User: The target is a nitroreductase domain-containing protein from Actinomycetota, possibly just one domain of it.

Target sequence: MRAQTAVPVHEVIATRRSPRSFDQSAMLSDTDLIAIMEAARWAPSAFNGQPWRFFIGKRGEEVFSRTLSSLIEFNQQWAQNSSALILVAAKPTRDDGSIHADYQFDCGLAVAQLVFETHSRGFVAHQMTGFDKEKARENLAMASDLVPVVAIAIGKQDLPEKLPDAMAERELAPRARKPLEEIVIAGLPQL

Starting minibinder, 64 residues: SRTPEEQLKYDVEILHTDYYDDDDPSPEKQSKEYYDKKIEEFKKKYGGEAAEKMAKKVLKNFEI

Here is the predicted structure of the unmutated complex.
């Protein structure tokens, strides 16, 4: 379902969703995965600090199964059908030990870019915080200087009706956002 | 099938998803009132101390 906007926006922004229904026969090519990661790599960051670090597995690979098992049970039920899972971590300190205070914001920029690239290539992404951070550290043998940030499932969207009823209802629900007037505190033009 | 403790964990994890991970939740699921109402339901179903402990444990593990 297309986003309702006051004026036209880029197609990928208007159509991007976070579905849970994936075609479990769909494969993500190595070229697609590299392009998606290049989109993340070219995100801006404070002082070009590039705090983001990625653990990536396609379905059938070790990193996929280790990431999947760190998700909460509800998320495992649908994310197991994705083509790939990404665990996004961050390095919150620089090499000299100083604080990279903006690392969460910077990771958000990288994730947003990779999500749009994913969508532009005919795939969809679903970001989730519903994973156990300590289990993720253990399952992925995560270095002590990394902090888990978000998990991402990537796949080809399938019919919502293939989900359990409760999940299908969520996927079919109408989309809503706060009015522009509520989120633009000052300076919103009148049309 | 799940033990009662496992079922409580699952229910609290769903609640976390309702509040934090759904991209387009229904408006009622975006409110503190919804969250508090679900926690009260869990207290009635599983016991107040158990529900409080599980909610705290789950939210701690998922905070960014």
């Amino acid at each position: 379902m297309r986003a309702q906007t006051a004026v036209p926006v880029h197609e990928v922004i208007a159509t991007r969703r976070s579905p849970r229904s994936f075609d479990q026969s769909a494969m993500l090519s190595d070229t697609d995965l590299i392009a998606i990661m290049e989109a993340a790599r070219w995100a801006p960051s404070a002082f070009n600090g590039q705090p983001w670090r990625f653990f990536i597995g396609k379905r059938g690979e070790e990193v996929f199964s280790r990431t999947l098992s760190s998700l909460i049970e509800f998320n495992q039920q649908w994310a197991q059908n994705s083509s790939a899972l990404i665990l996004v971590a961050a390095k919150p300190t620089r090499d000299d030990g100083s604080i990279h205070a903006d690392y969460q914001f910077d990771c958000g920029l990288a994730v947003a870019q990779l999500v749009f690239e994913t969508h532009s290539r005919g795939f969809v992404a679903h970001q989730m915080t519903g994973f156990d951070k300590e289990k993720a550290r253990e399952n992925l043998a995560m270095a002590s200087d990394l902090v888990p940030v978000v998990a991402i499932a990537i796949g080809k969207q399938d019919l919502p009706e293939k989900l359990p009823d409760a999940m299908a209802e969520r996927e079919l629900a109408p989309r809503a956002r706060k009015p522009l007037e509520e989120i633009v505190i000052a300076g919103l033009p009148q049309l | 099938s799940r033990t009662p403790e496992e079922q409580l964990k699952y229910d609290v994890e769903i609640l976390h998803t309702d509040y934090y991970d759904d991209d387009d939740p229904s408006p009622e699921k975006q409110s503190k009132e919804y969250y508090d109402k679900k926690i009260e339901e869990f207290k009635k179903k599983y016991g107040g101390e158990a529900a409080e402990k599980m909610a705290k444990k789950v939210l701690k593990n998922f905070e960014i």

What is the site like?

Model: The target offers nonpolar side chains at Ile72 and Phe74, a strand and loop running from His126 to Lys133, and a group of arginines including Arg16, Arg17, Arg20, Arg170 and Arg177. The binder meets these with its first helix, the acidic loop after it, and its C-terminal end. All structures and binding outcomes here are computed predictions, not measurements.

User: The first step changes the binder with Asp24→Val, Lys29→Glu, Lys37→Phe and Lys45→Glu. How does it fare?

Model: It ranks far worse, so the starting design remains the current lead. Asp24 forms salt bridges with the target's Arg17 and Arg177, which valine cannot do. Lys29 sits near the like-charged target Arg170, while the other two lysines make no steady contact. The variant has no reliable placement, and no single change can be blamed.

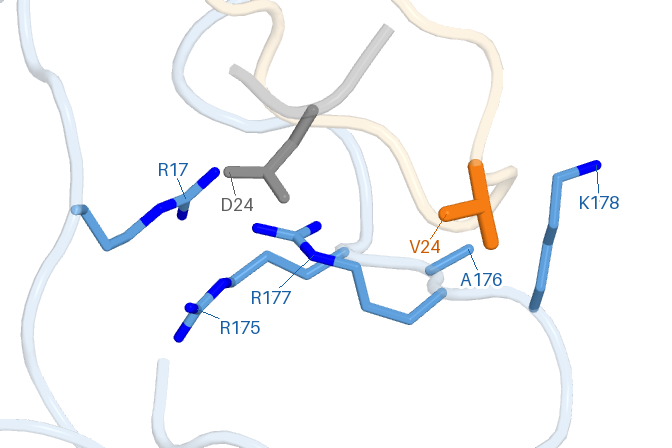
Asp24→Val overlaid on the earlier pose near target Arg17, Arg175 and Arg177, with the old side chain gray, the new one orange and target residues blue. Dashes in these pictures mark polar contacts in a single prediction; some don't hold up in repeat predictions, and the text doesn't count them.

User: What about Tyr20→Phe, in the first helix?

Model: The modelled interface improves, and this becomes the current lead. Either ring only grazes the target's Thr129. Nearby, binder His16 gains packing against Thr129 while Asp21 loses it, and Asp23 loses its salt bridge to target Arg177. These shifts do not clearly explain the gain.

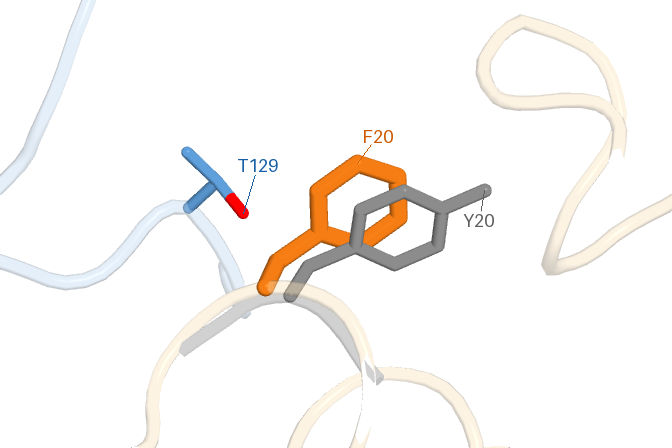
Tyr20→Phe beside target Thr129.

User: And Asp18→Ala with Phe20→Lys?

Model: The calculation strongly disfavors the pair, and both are dropped. Alanine cannot keep Asp18's salt bridge to the target's Arg170, and lysine brings positive charge toward an arginine-rich surface. Either could contribute, but the variant's pose is too uncertain to tell.

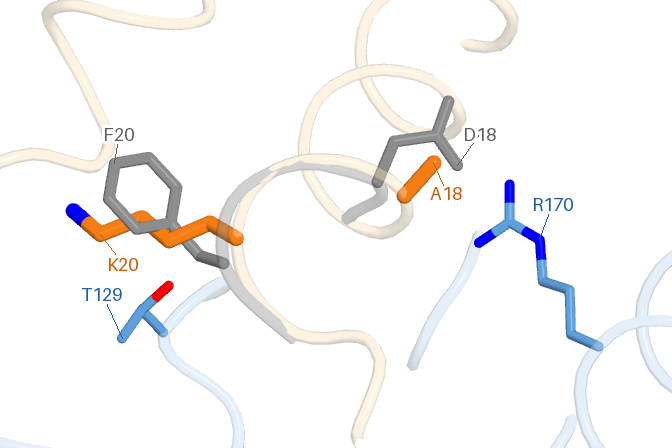
Asp18→Ala and Phe20→Lys with target Thr129 and Arg170.

User: What does Asp21→Pro do in the acidic loop?

Model: Predicted binding is much weaker, so Asp21 stays. It lies against the target's Met128 and hydrogen-bonds to the Thr129 side chain and the backbone of Thr129 and Gly130, while its own backbone bonds to target His126. Proline has neither a carboxylate nor a backbone NH, and it restricts the loop. Losing that network probably explains why no dependable pose emerges.

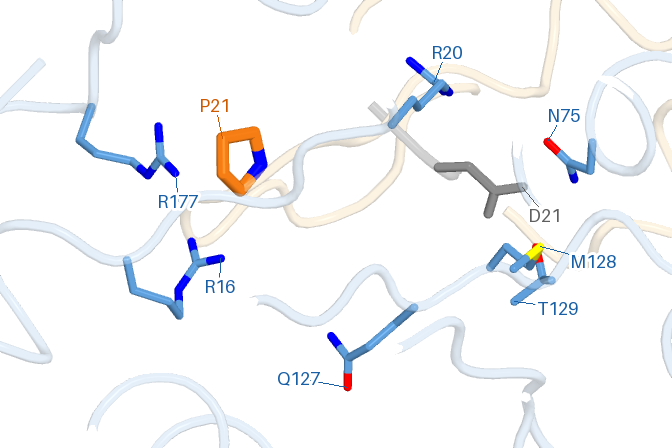
Asp21→Pro overlaid on the earlier pose near target Gln127, Met128 and Thr129.

User: How about Glu13→Arg, in the first helix?

Model: This ranks far worse and is discarded. Glu13 rests against the target's Ile72, and in the starting design it also hydrogen-bonds to the backbone of target Glu73. Arginine is longer and reverses the charge, which may suit this spot poorly, though the model cannot place the variant with confidence.

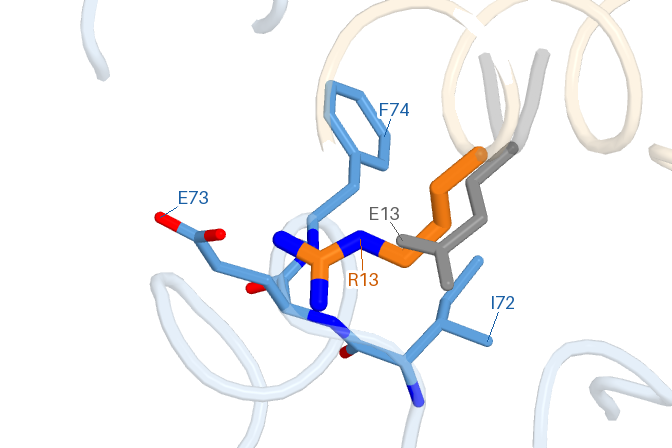
Glu13→Arg overlaid on the earlier pose beside target Ile72, Glu73 and Phe74.

User: What happens with Asp23→Phe?

Model: The modelled interface deteriorates, so the current lead stands. Asp23 has a salt bridge to the target's Arg16 and hydrogen bonds to its Ser18. Phenylalanine trades these for contact with target Gln127, and binder Asp22 also loses its salt bridge to target Arg170. The new packing apparently does not repay the lost polar interactions.

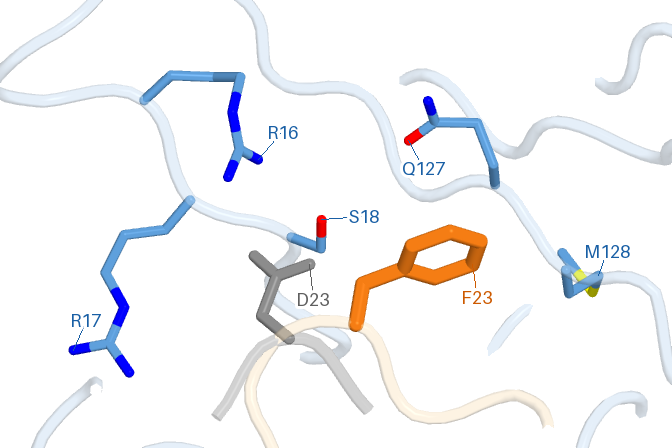
Asp23→Phe among target Arg16, Ser18 and Gln127.

User: And Tyr10→Leu, in the first helix?

Model: The calculation favors it, making this the current lead. Leucine touches the target's Glu73 and Phe74, just as tyrosine does. Binder Glu13 gains a hydrogen bond to the backbone of target Phe74, and binder Asn61 settles against target Ile72, although the acidic loop loses some hydrogen bonds. The smaller side chain may let the helix seat better.

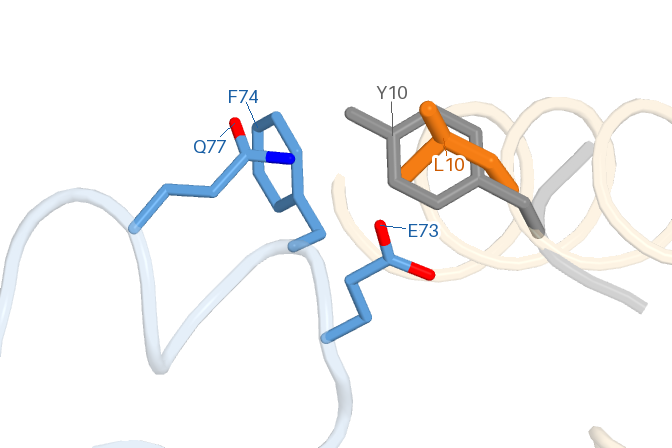
Tyr10→Leu beside target Glu73, Phe74 and Gln77.

User: The next step combines Arg2→Gln, Asp21→Leu, Pro27→Gly and Asn61→Leu. What is the result?

Model: It ranks much worse, and none is kept. Arg2 pairs with the target's Glu73, Asn61 lies against its Ile72 and Phe131, and Pro27 has no steady contact. Leucine at 21 cannot supply aspartate's side-chain hydrogen bonds, making it a plausible culprit given the proline result. With several changes and no trustworthy pose, that remains an inference.

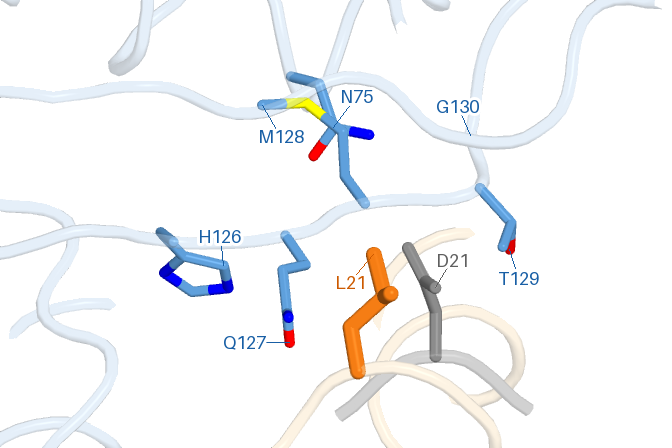
Asp21→Leu near target Met128, Thr129 and Gly130.

User: What about His16→Phe together with Phe20→Tyr?

Model: Predicted binding is stronger, and both enter the current lead. Neither position has a steady target contact before or after, and binder Asp24 loses its salt bridge to target Arg17, so the contacts do not explain the gain. Position 20 is back to its starting tyrosine, so the earlier advantage of phenylalanine there is no general rule.

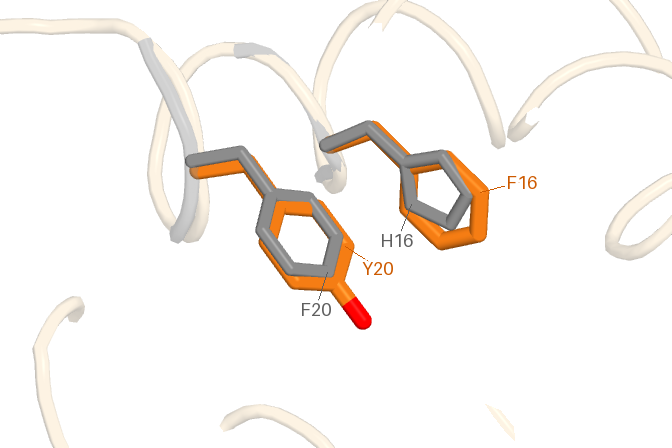
His16→Phe and Phe20→Tyr, with no target residue close enough to be drawn.

User: How do Ala51→Val and Ile64→Leu fare?

Model: Together they rank worse and are set aside. Position 51, in the third helix, makes no steady target contact with either side chain. At the C-terminus, isoleucine touches the target's Gln104 and Thr129, whereas leucine keeps only Thr129. Binder Asp24 gains salt bridges to target Arg17 and Arg175, so extra charge pairs do not guarantee a better rank.

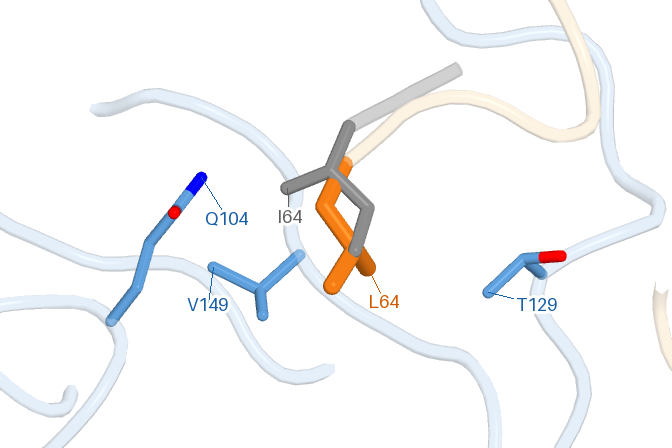
Ile64→Leu near target Gln104, Thr129 and Val149.

User: And Ile64→Leu alone?

Model: The rank is about the same, so the current lead holds. Leucine only brushes the target's Gln104, Thr129 and Val149, in place of isoleucine's firmer contact with the first two. That looser fit seems to cost little, and this change alone does not account for the previous drop.

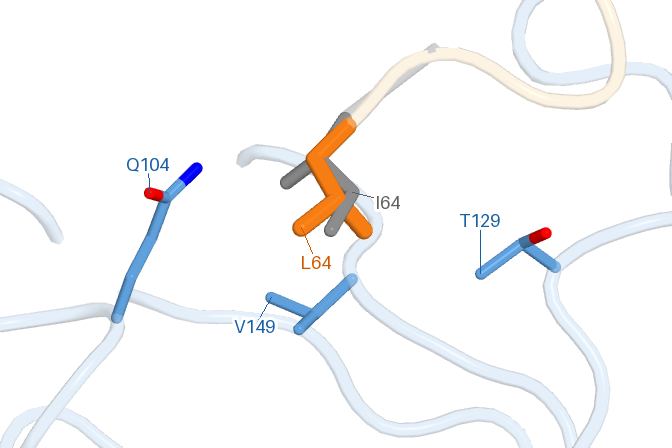
Ile64→Leu as a single change, with target Gln104, Thr129 and Val149.

User: What about Val12→Leu with Ala51→Val?

Model: Predicted binding is essentially unchanged, and the pair is not adopted. Neither helical position makes steady contact with the target before or after. Valine at 51 is tolerated here, so its poorer showing alongside Leu64 may depend on that combination.

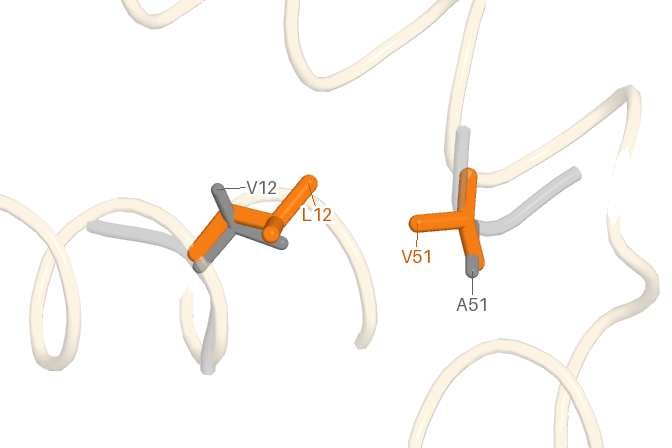
Val12→Leu and Ala51→Val, with no target residue near enough to be drawn.

User: What does Asp24→Gln do?

Model: The modelled interface deteriorates sharply, so Asp24 stays. Glutamine keeps the contact with the target's Arg175 but swaps the Arg177 salt bridge for hydrogen bonds to the backbone of target Arg170 and Ala173. Binder Asp23 takes over Arg177, while Asp21 loses its hold on target Met128 and Thr129. The charge at 24 may therefore help position the whole loop.

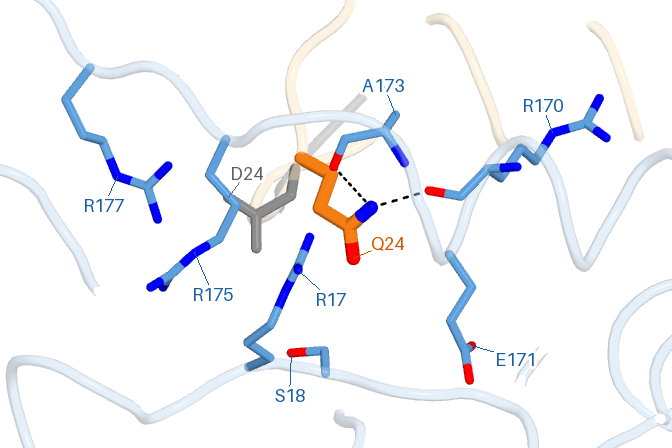
Asp24→Gln among target Arg170, Ala173, Arg175 and Arg177.

User: How about Leu10→Phe, Glu13→Gln, Asp21→Glu and Asp36→Asn?

Model: This set is heavily disfavored by the calculation and is dropped. Phe10 adds contact with the target's Gln77, Gln13 loses a hydrogen bond to the backbone of target Glu73, and position 36 still has no steady contact. Glu21 keeps its bonds to the target backbone and reaches target Asn75, but loses the bond to the Thr129 side chain. Aspartate's shorter reach may matter, although this step cannot isolate it.

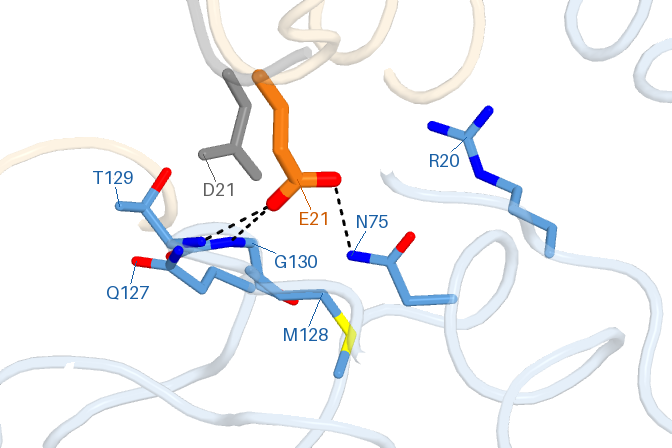
Asp21→Glu near target Asn75, Met128, Thr129 and Gly130.

User: And Val12→Leu, Asp22→Phe, Lys29→Leu and Ile64→Leu together?

Model: The variant ranks better, and all four changes join the current lead. Phe22 gives up a salt bridge with the target's Arg20 to nestle against its Gln127, Met128, Thr129 and Val150. Binder Asp23 takes over Arg20 and bonds to target His126, leaving Arg16 and Ser18. Leu29 lies against target Arg170, replacing a like-charge encounter with packing.

Leu12 has no steady contact and Leu64 touches target Thr129. Since both appear in earlier steps without benefit, the changes at 22 and 29 are the likelier contributors, but their shares cannot be separated.

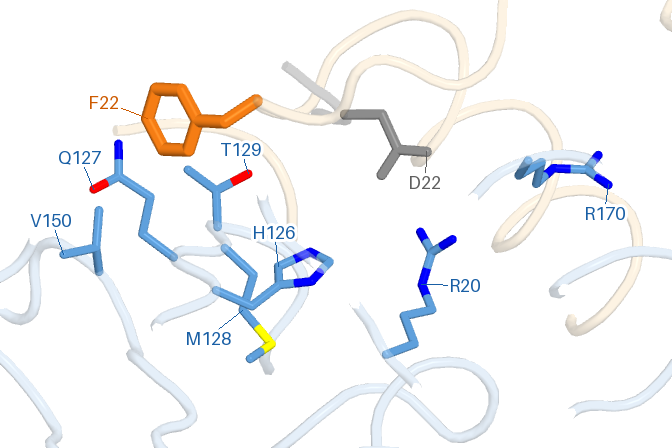
Asp22→Phe with target Arg20, Gln127, Met128, Thr129 and Val150.

User: What happens with Arg2→Lys, near the N-terminus?

Model: It ranks about level, and Arg2 is retained. Lysine preserves the salt bridge to the target's Glu73, suggesting that either positive side chain can serve here.

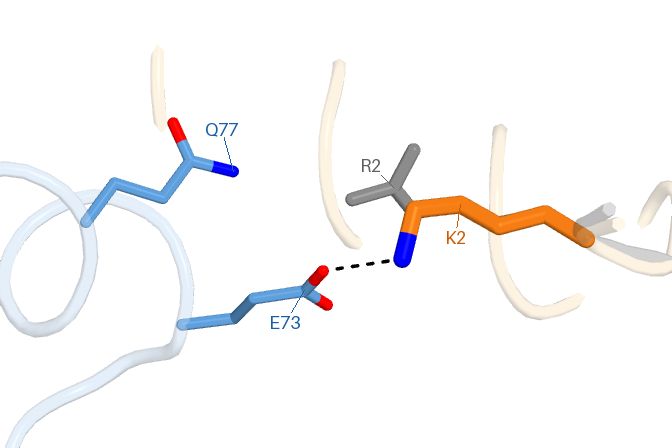
Arg2→Lys beside target Glu73 and Gln77.

User: What about Ile14→Tyr, Asp18→Arg, Phe22→Arg and Phe62→Met?

Model: Predicted binding is far weaker, and the current lead stays. Ile14 contacts the target's Phe74, and Phe62 its Ile72 and Gly130, so both changes alter existing packing. Arg18 puts a positive charge where aspartate pairs with target Arg170, and Arg22 puts another where the ring meets target Met128 and Val150. Repulsion is plausible, but the pose is unresolved and no change is isolated.

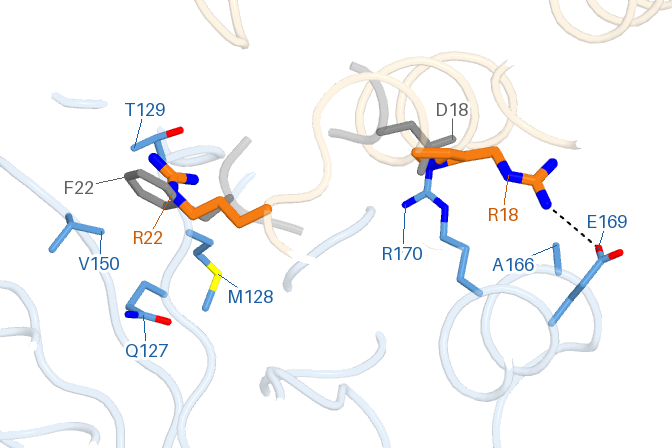
Phe22→Arg and Asp18→Arg near target Met128, Val150 and Arg170.

User: Which design is best overall?

Model: It is the one that introduces Phe22 and Leu29, which ranks far better than the start and has a confidently predicted interface. In all, it carries Tyr10→Leu, Val12→Leu, His16→Phe, Asp22→Phe, Lys29→Leu and Ile64→Leu.

Final sequence: SRTPEEQLKLDLEILFTDYYDFDDPSPELQSKEYYDKKIEEFKKKYGGEAAEKMAKKVLKNFEL

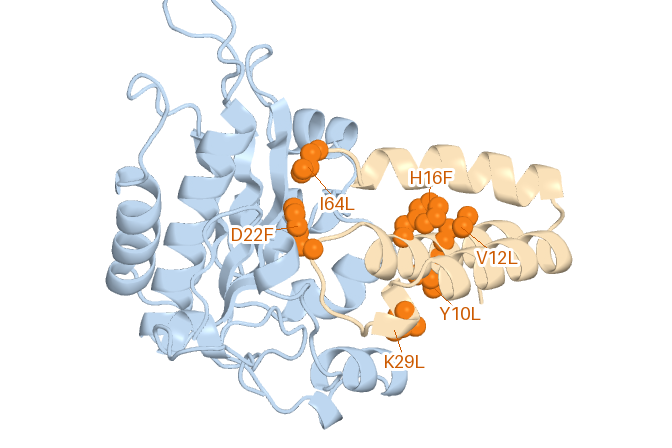
The final complex, with the target pale blue, the binder pale orange and the side chains that differ from the start as orange spheres.

User: So what does this target want from a binder?

Model: The predictions favor a loop that combines well-placed acids with nonpolar packing. Binder Asp21 bonds to the target's Thr129 and Gly130, while Asp18, Asp23 and Asp24 pair with its Arg170, Arg20 and Arg177, respectively. The best design also sets an aromatic ring at 22 against target Met128 and Val150, and leucine at 29 against target Arg170, though these are supported only together.

Along the first helix, the predictions favor leucine over tyrosine at 10, with Ile14 and Thr17 also covering target Phe74, and Glu13 bonding to the target backbone there. Arginine or lysine at 2 suits target Glu73. At the other end, binder Asn61 and Phe62 cover target Ile72, and position 64 accepts leucine or isoleucine.

The changes to avoid, by these predictions, are proline at 21, arginine at 13, phenylalanine at 23 and glutamine at 24, each disfavored on its own. Every variant that replaces Asp18, Asp21 or Asp24 ranks far worse, though often with other changes alongside, so the calculation favors keeping those acids and adding nonpolar contact around them.